# A helical minibinder against a Nostoc tetratricopeptide repeat protein

The starting design was a 72-residue minibinder that laid its second and third helices against a largely helical surface of its target, a tetratricopeptide repeat protein from Nostoc sp.

Target sequence: MQLGNTLVRQNRLSDAIATYQTALQFHPENFEIHLELAKTLEKDQKSDEAIAFYRCAIELNPDYSWLHKHLGDILAERGQINEASASYRHALQLQPRIL

Starting binder sequence: SSPELREKFEKLIRLLNSGEPTEETVMEAVRVYREIKRLIPAREDLSEEEKERMHWIAAAPLLALMLKAERQ

On helix 2 of the binder, V26, M27 and V30 covered a patch formed by the target's A76, G79 and I81. Farther along, binder Y33 and K37 engaged target D73, while binder R34 paired with target E77. On helix 3, the binder's W56, A60, L62, L63 and M66 followed a mostly nonpolar strip from target L99 and I98, past L92 and Y88, to I81. Binder E70 ended the row with a hydrogen bond to target S85 and a salt bridge to target R89.

All structures here were predicted, and every statement about binding rests on scoring their interfaces, with nothing measured. Each mutant was built on, and compared with, the best design up to that point, called the parent.

## 1. Y33T+E52R

The Y33T+E52R mutant scored far below the starting design and could not be placed reliably on the target. Binder Y33, on helix 2, had rested against target D73 and hydrogen-bonded to it, whereas E52, on helix 3, had no consistent partner. Threonine keeps a hydroxyl but has much less reach, making it the likelier cause, although the charge reversal at 52 could also have contributed.

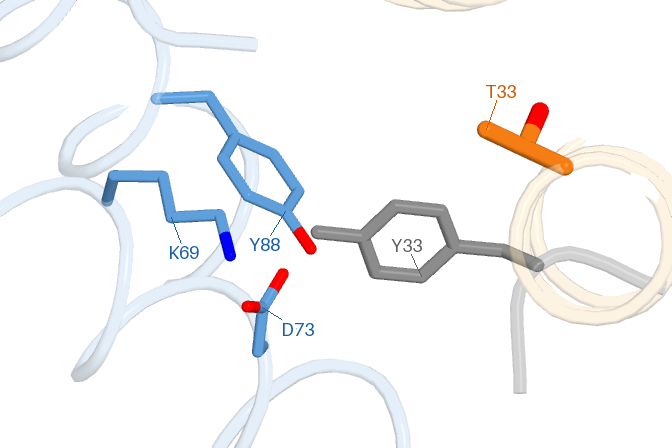
Y33T near target K69, D73 and Y88, with the old side chain in gray, the new one in orange and target residues in blue. These views use one predicted model apiece and draw its polar contacts as dashes; only those that persist from model to model count as bonds in the text.

## 2. Y33F

Y33F was predicted to weaken binding severely, leaving no trustworthy model of the complex. Phenylalanine preserves tyrosine's ring and lacks only its hydroxyl. The result therefore suggested that the hydrogen bond to target D73 mattered in itself: a carboxylate at an interface gives up water, and a bare ring compensates it poorly.

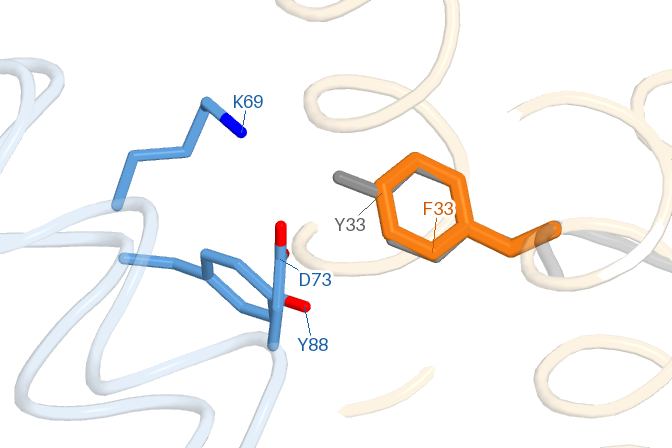
Y33F laid onto the parent's pose, with target K69, D73 and Y88.

## 3. A69W

With A69W, the design scored above its parent. The alanine, near the end of binder helix 3, had made no lasting contact, but tryptophan reached target I81. Binder V30 also gained contact with target E77, and binder L67 with target R89. The broad indole probably helped by covering more of a hydrophobic side chain already bordered by the binder's V26, M27 and M66. This mutant became the parent.

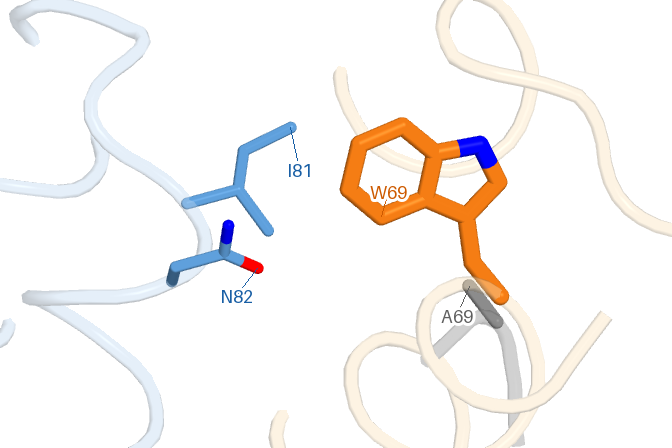
A69W beside target I81 and N82.

## 4. M27G

M27G put the design far below its parent, with no dependable bound arrangement. The methionine on binder helix 2 had lain across target G79 and I81. Glycine removes that cover and also tends to destabilize helices, so the cost may have come from the binder's fold as well as its interface.

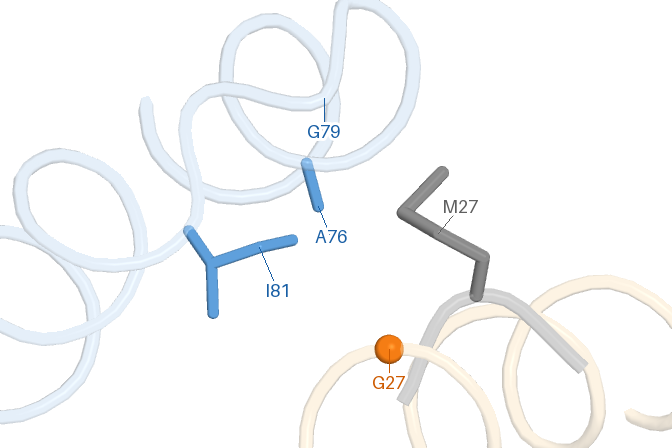
M27G with target A76, G79 and I81.

## 5. E70L

A large loss of predicted binding followed E70L, and the binder's position became uncertain. In this parent, binder E70 leaned on target N82 and hydrogen-bonded to target S85. Leucine offers comparable bulk but cannot accept a hydrogen bond, so it was probably a poor match for these polar neighbours at the end of helix 3.

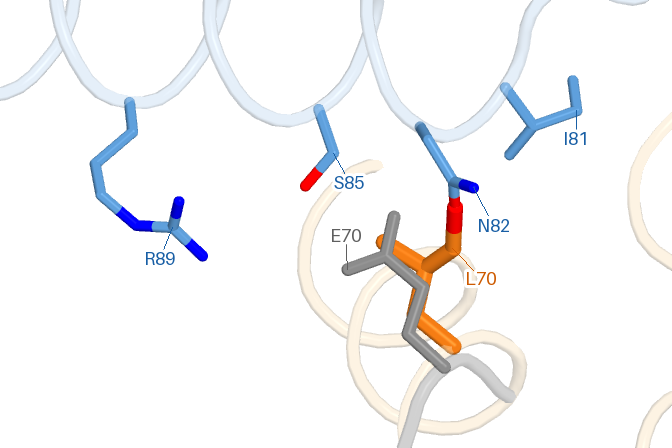
E70L among target I81, N82, S85 and R89.

## 6. Y33V+R34V

The double substitution Y33V+R34V scored well below the parent and yielded no credible complex. Binder Y33 had been hydrogen-bonding to both K69 and D73 of the target, and R34 had formed a salt bridge with target E77. Valine can do neither and is also less suited to a helix. Since changing Y33 alone had already been costly, the separate importance of R34 remained unknown.

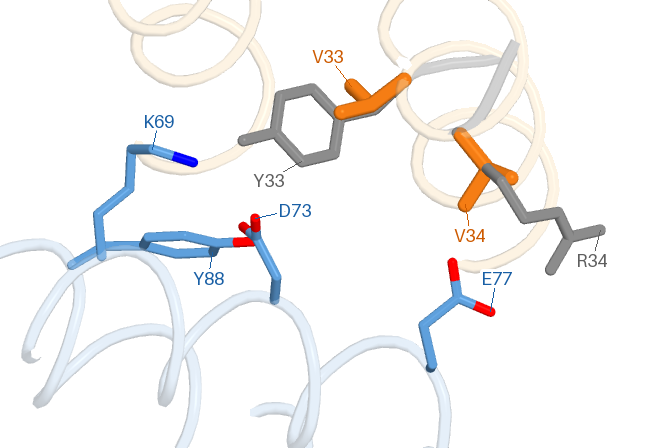
Y33V+R34V superimposed on the parent's pose, with target K69, D73, E77 and Y88.

## 7. M27Y

M27Y was predicted to weaken binding sharply, and the modelling settled on no convincing placement. Flexible methionine had fitted against the target's loop residue G79 and nearby I81, where a rigid aromatic ring may have been hard to accommodate. With glycine also faring badly, side-chain size alone did not account for the behaviour of this position.

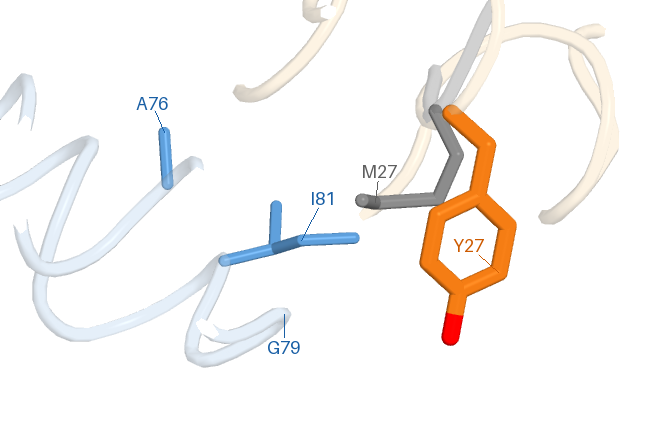
M27Y overlaid on the parent's pose near target A76, G79 and I81.

## 8. L63S

The L63S mutant scored far below the parent. Leucine, in the middle of the binder's helix 3 contact face, had nestled among target S85, Y88, R89 and L92. Serine retained only Y88, and binder Y33 also lost its hydrogen bond to target K69. A small polar side chain presumably left this central site underfilled and its nonpolar surfaces poorly covered.

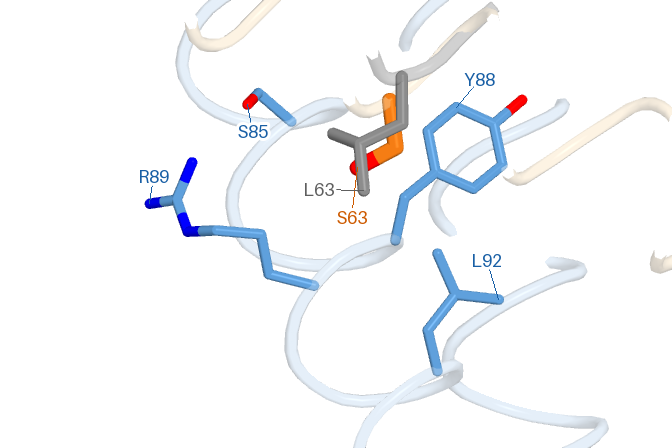
L63S surrounded by target S85, Y88, R89 and L92.

## 9. W56F

W56F was predicted to strengthen binding. On binder helix 3, phenylalanine kept the same target neighbours as tryptophan: S65, K69, A91, L92, Q95 and I98. Nearby, binder H55 came against target K69 and binder A59 against target Y88, although the Y33 hydrogen bond to K69 and the L67 contact with R89 disappeared. The smaller ring may have filled the pocket while letting the helix sit more snugly. W56F was carried forward with A69W.

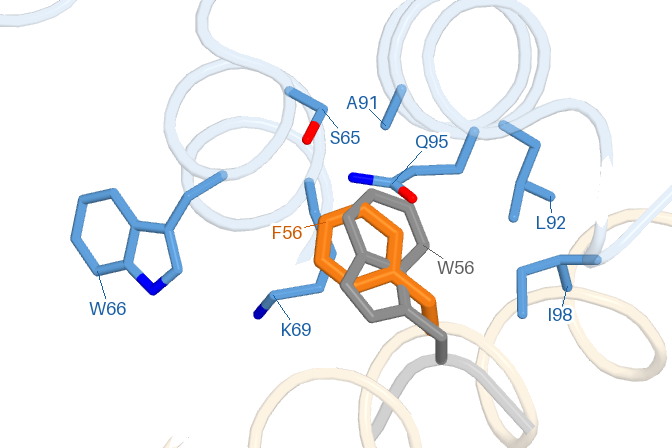
W56F amid target S65, W66, K69, A91, L92, Q95 and I98.

## 10. E28Q

E28Q scored about level with the parent and was not retained. Neither glutamate nor glutamine at this helix 2 position made sustained contact with the target. Removing a charge outside the interface, with little change in shape, evidently mattered little.

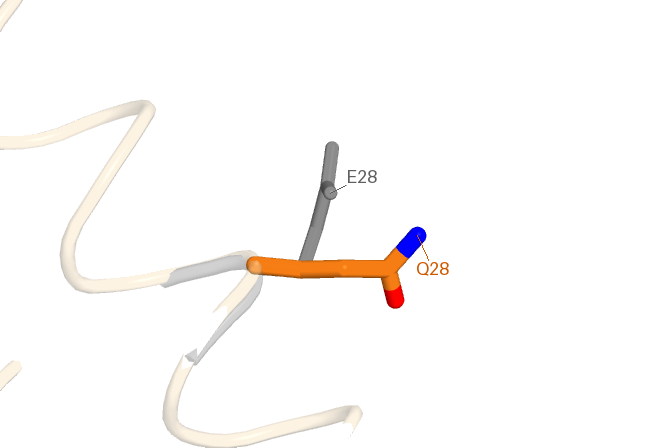
E28Q, with no target residue close enough to be drawn.

## 11. M66I

Predicted binding weakened greatly with M66I, which had no reliable docked structure. The methionine on binder helix 3 had extended among target I81, A84, S85 and Y88. Isoleucine is also hydrophobic, but it is shorter and branches next to the backbone. The site therefore seemed to need methionine's reach and flexibility as well as its nonpolar character.

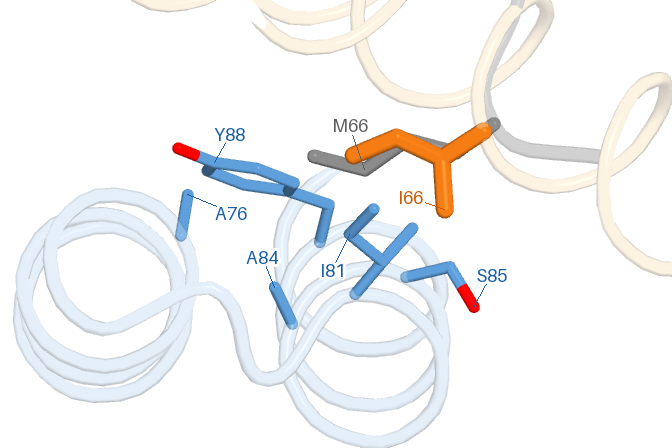
M66I placed on the parent's pose, with target A76, I81, A84, S85 and Y88.

## 12. E70I

E70I fell far below the parent, and its placement on the target was unresolved. Like leucine, isoleucine could not reproduce the glutamate's hydrogen bond to target S85 or offer a polar surface to target N82. Similar results from differently branched side chains pointed to lost polarity as the shared cause.

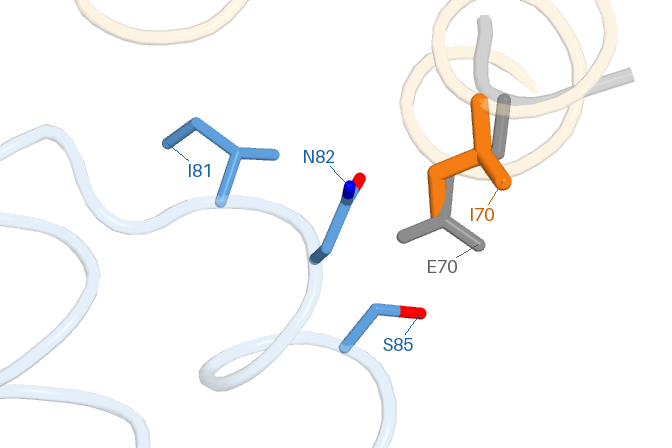
E70I beside target I81, N82 and S85.

## 13. M27K+I57M

Together, M27K+I57M left predicted binding essentially unchanged. Binder K27 did not keep methionine's contacts with target G79 and I81, and M57, on helix 3, only grazed the target I98 that isoleucine had packed against. Binder A60 gained contact with target L92, while binder V30 lost target E77.

The contacts of M27 were thus dispensable in this setting, so their loss alone was unlikely to explain the glycine and tyrosine results. Lysine, like methionine, is unbranched, flexible and comfortable in a helix, which may be what the position required. Compensation by I57M or the newer parent could not be excluded, and neither substitution was kept.

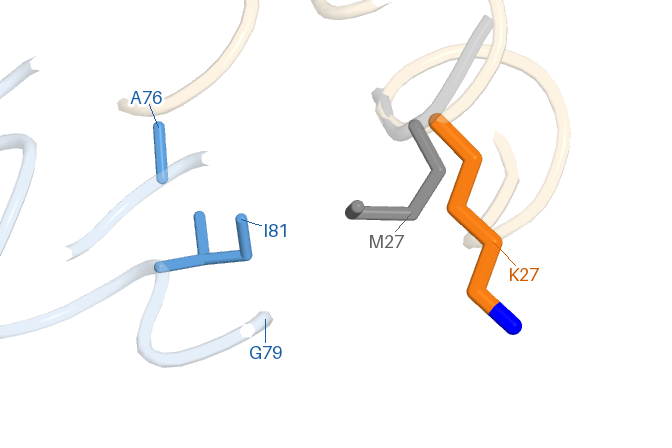
M27K near target A76, G79 and I81.

## 14. A59G

The A59G mutant scored far below its parent, with no well-defined binding mode. Binder A59 had set its methyl group against the ring of target Y88. Glycine removes that close contact and makes the backbone more flexible within helix 3, and either effect could have unsettled the interface.

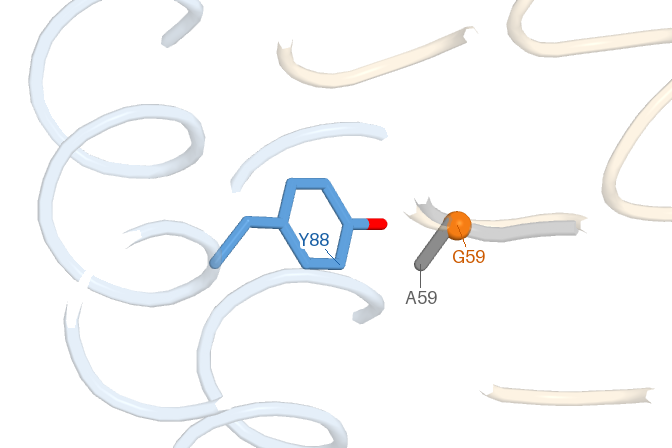
A59G mapped onto the parent's pose beside target Y88.

## 15. E4A+P61I

E4A+P61I raised the design above its parent and became the new one. Neither position, 4 on helix 1 or 61 on helix 3, touched the target consistently before or after. However, binder A59 gained contact with target K69, and binder A60 with target L92. Proline interrupts a helix's backbone hydrogen bonding, so replacing it may have improved how helix 3 lay against the target. Alanine also favors helices, and neither substitution was tested alone.

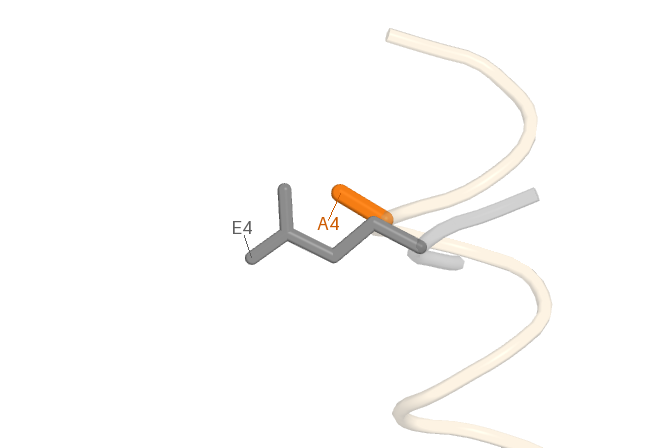
E4A, which has no target residue near enough to show.

## 16. R53M

R53M was predicted to weaken binding substantially, and the parent was kept. Both arginine and methionine at this helix 3 position packed against target I98. Elsewhere, binder K37 gained a salt bridge to target E77, while binder E23 lost contact with target I81. These small shifts did not explain so large a drop. Arginine's charge may have supported the binder's own structure, but that remained conjecture.

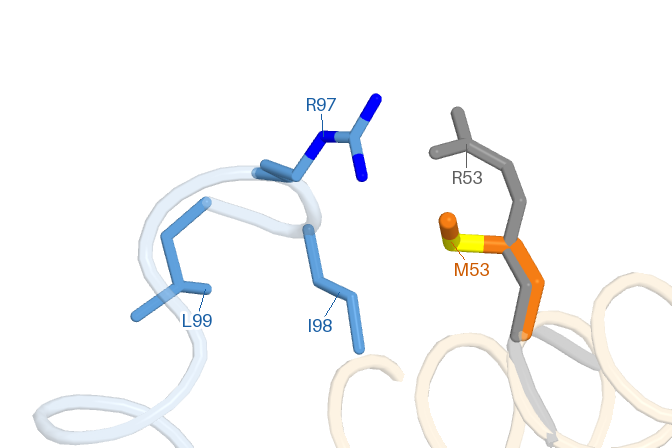
R53M with target R97, I98 and L99.

## The best design

The best design carried E4A+W56F+P61I+A69W. It scored far above the starting design, and its interface was predicted with confidence.

Final binder sequence: SSPALREKFEKLIRLLNSGEPTEETVMEAVRVYREIKRLIPAREDLSEEEKERMHFIAAAILLALMLKWERQ

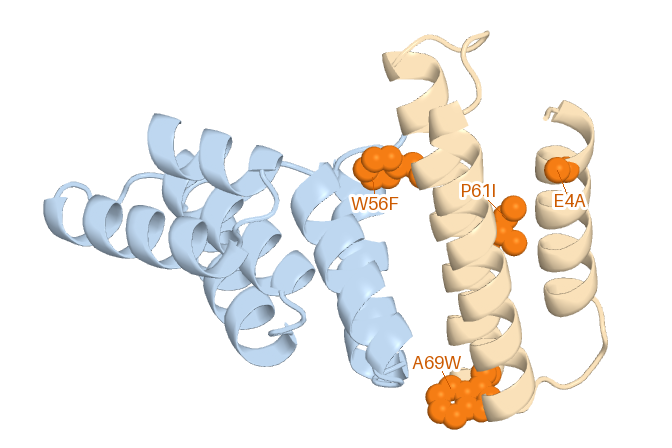
The whole final complex, with the target in pale blue, the binder in pale orange and side chains that differ from the start as orange spheres.

## What this target wants from a binder

The predictions favored a closely fitted nonpolar face on binder helix 3. This meant phenylalanine over tryptophan at 56, in the pocket by target L92 and I98, alanine at 59 against target Y88, and leucine at 63 among target S85, Y88, R89 and L92. Flexible methionine at 66 and broad tryptophan at 69 extended that face over target I81.

Around it, the predictions favored specific polar partners: binder Y33 with its hydroxyl for target D73, and binder E70 for target S85. Arginine was preferred to methionine at 53, for unclear reasons. Binder R34 and K37 formed salt bridges with target E77 and D73, but their individual worth was not established. Position 27 appeared to suit a long, flexible side chain, and replacing P61 was favorable in combination with E4A.

The changes to avoid, by these predictions, were glycine at 27 or 59, tyrosine at 27, a small polar residue at 63, isoleucine at 66, and nonpolar replacements for the hydrogen-bonding side chains at 33 and 70.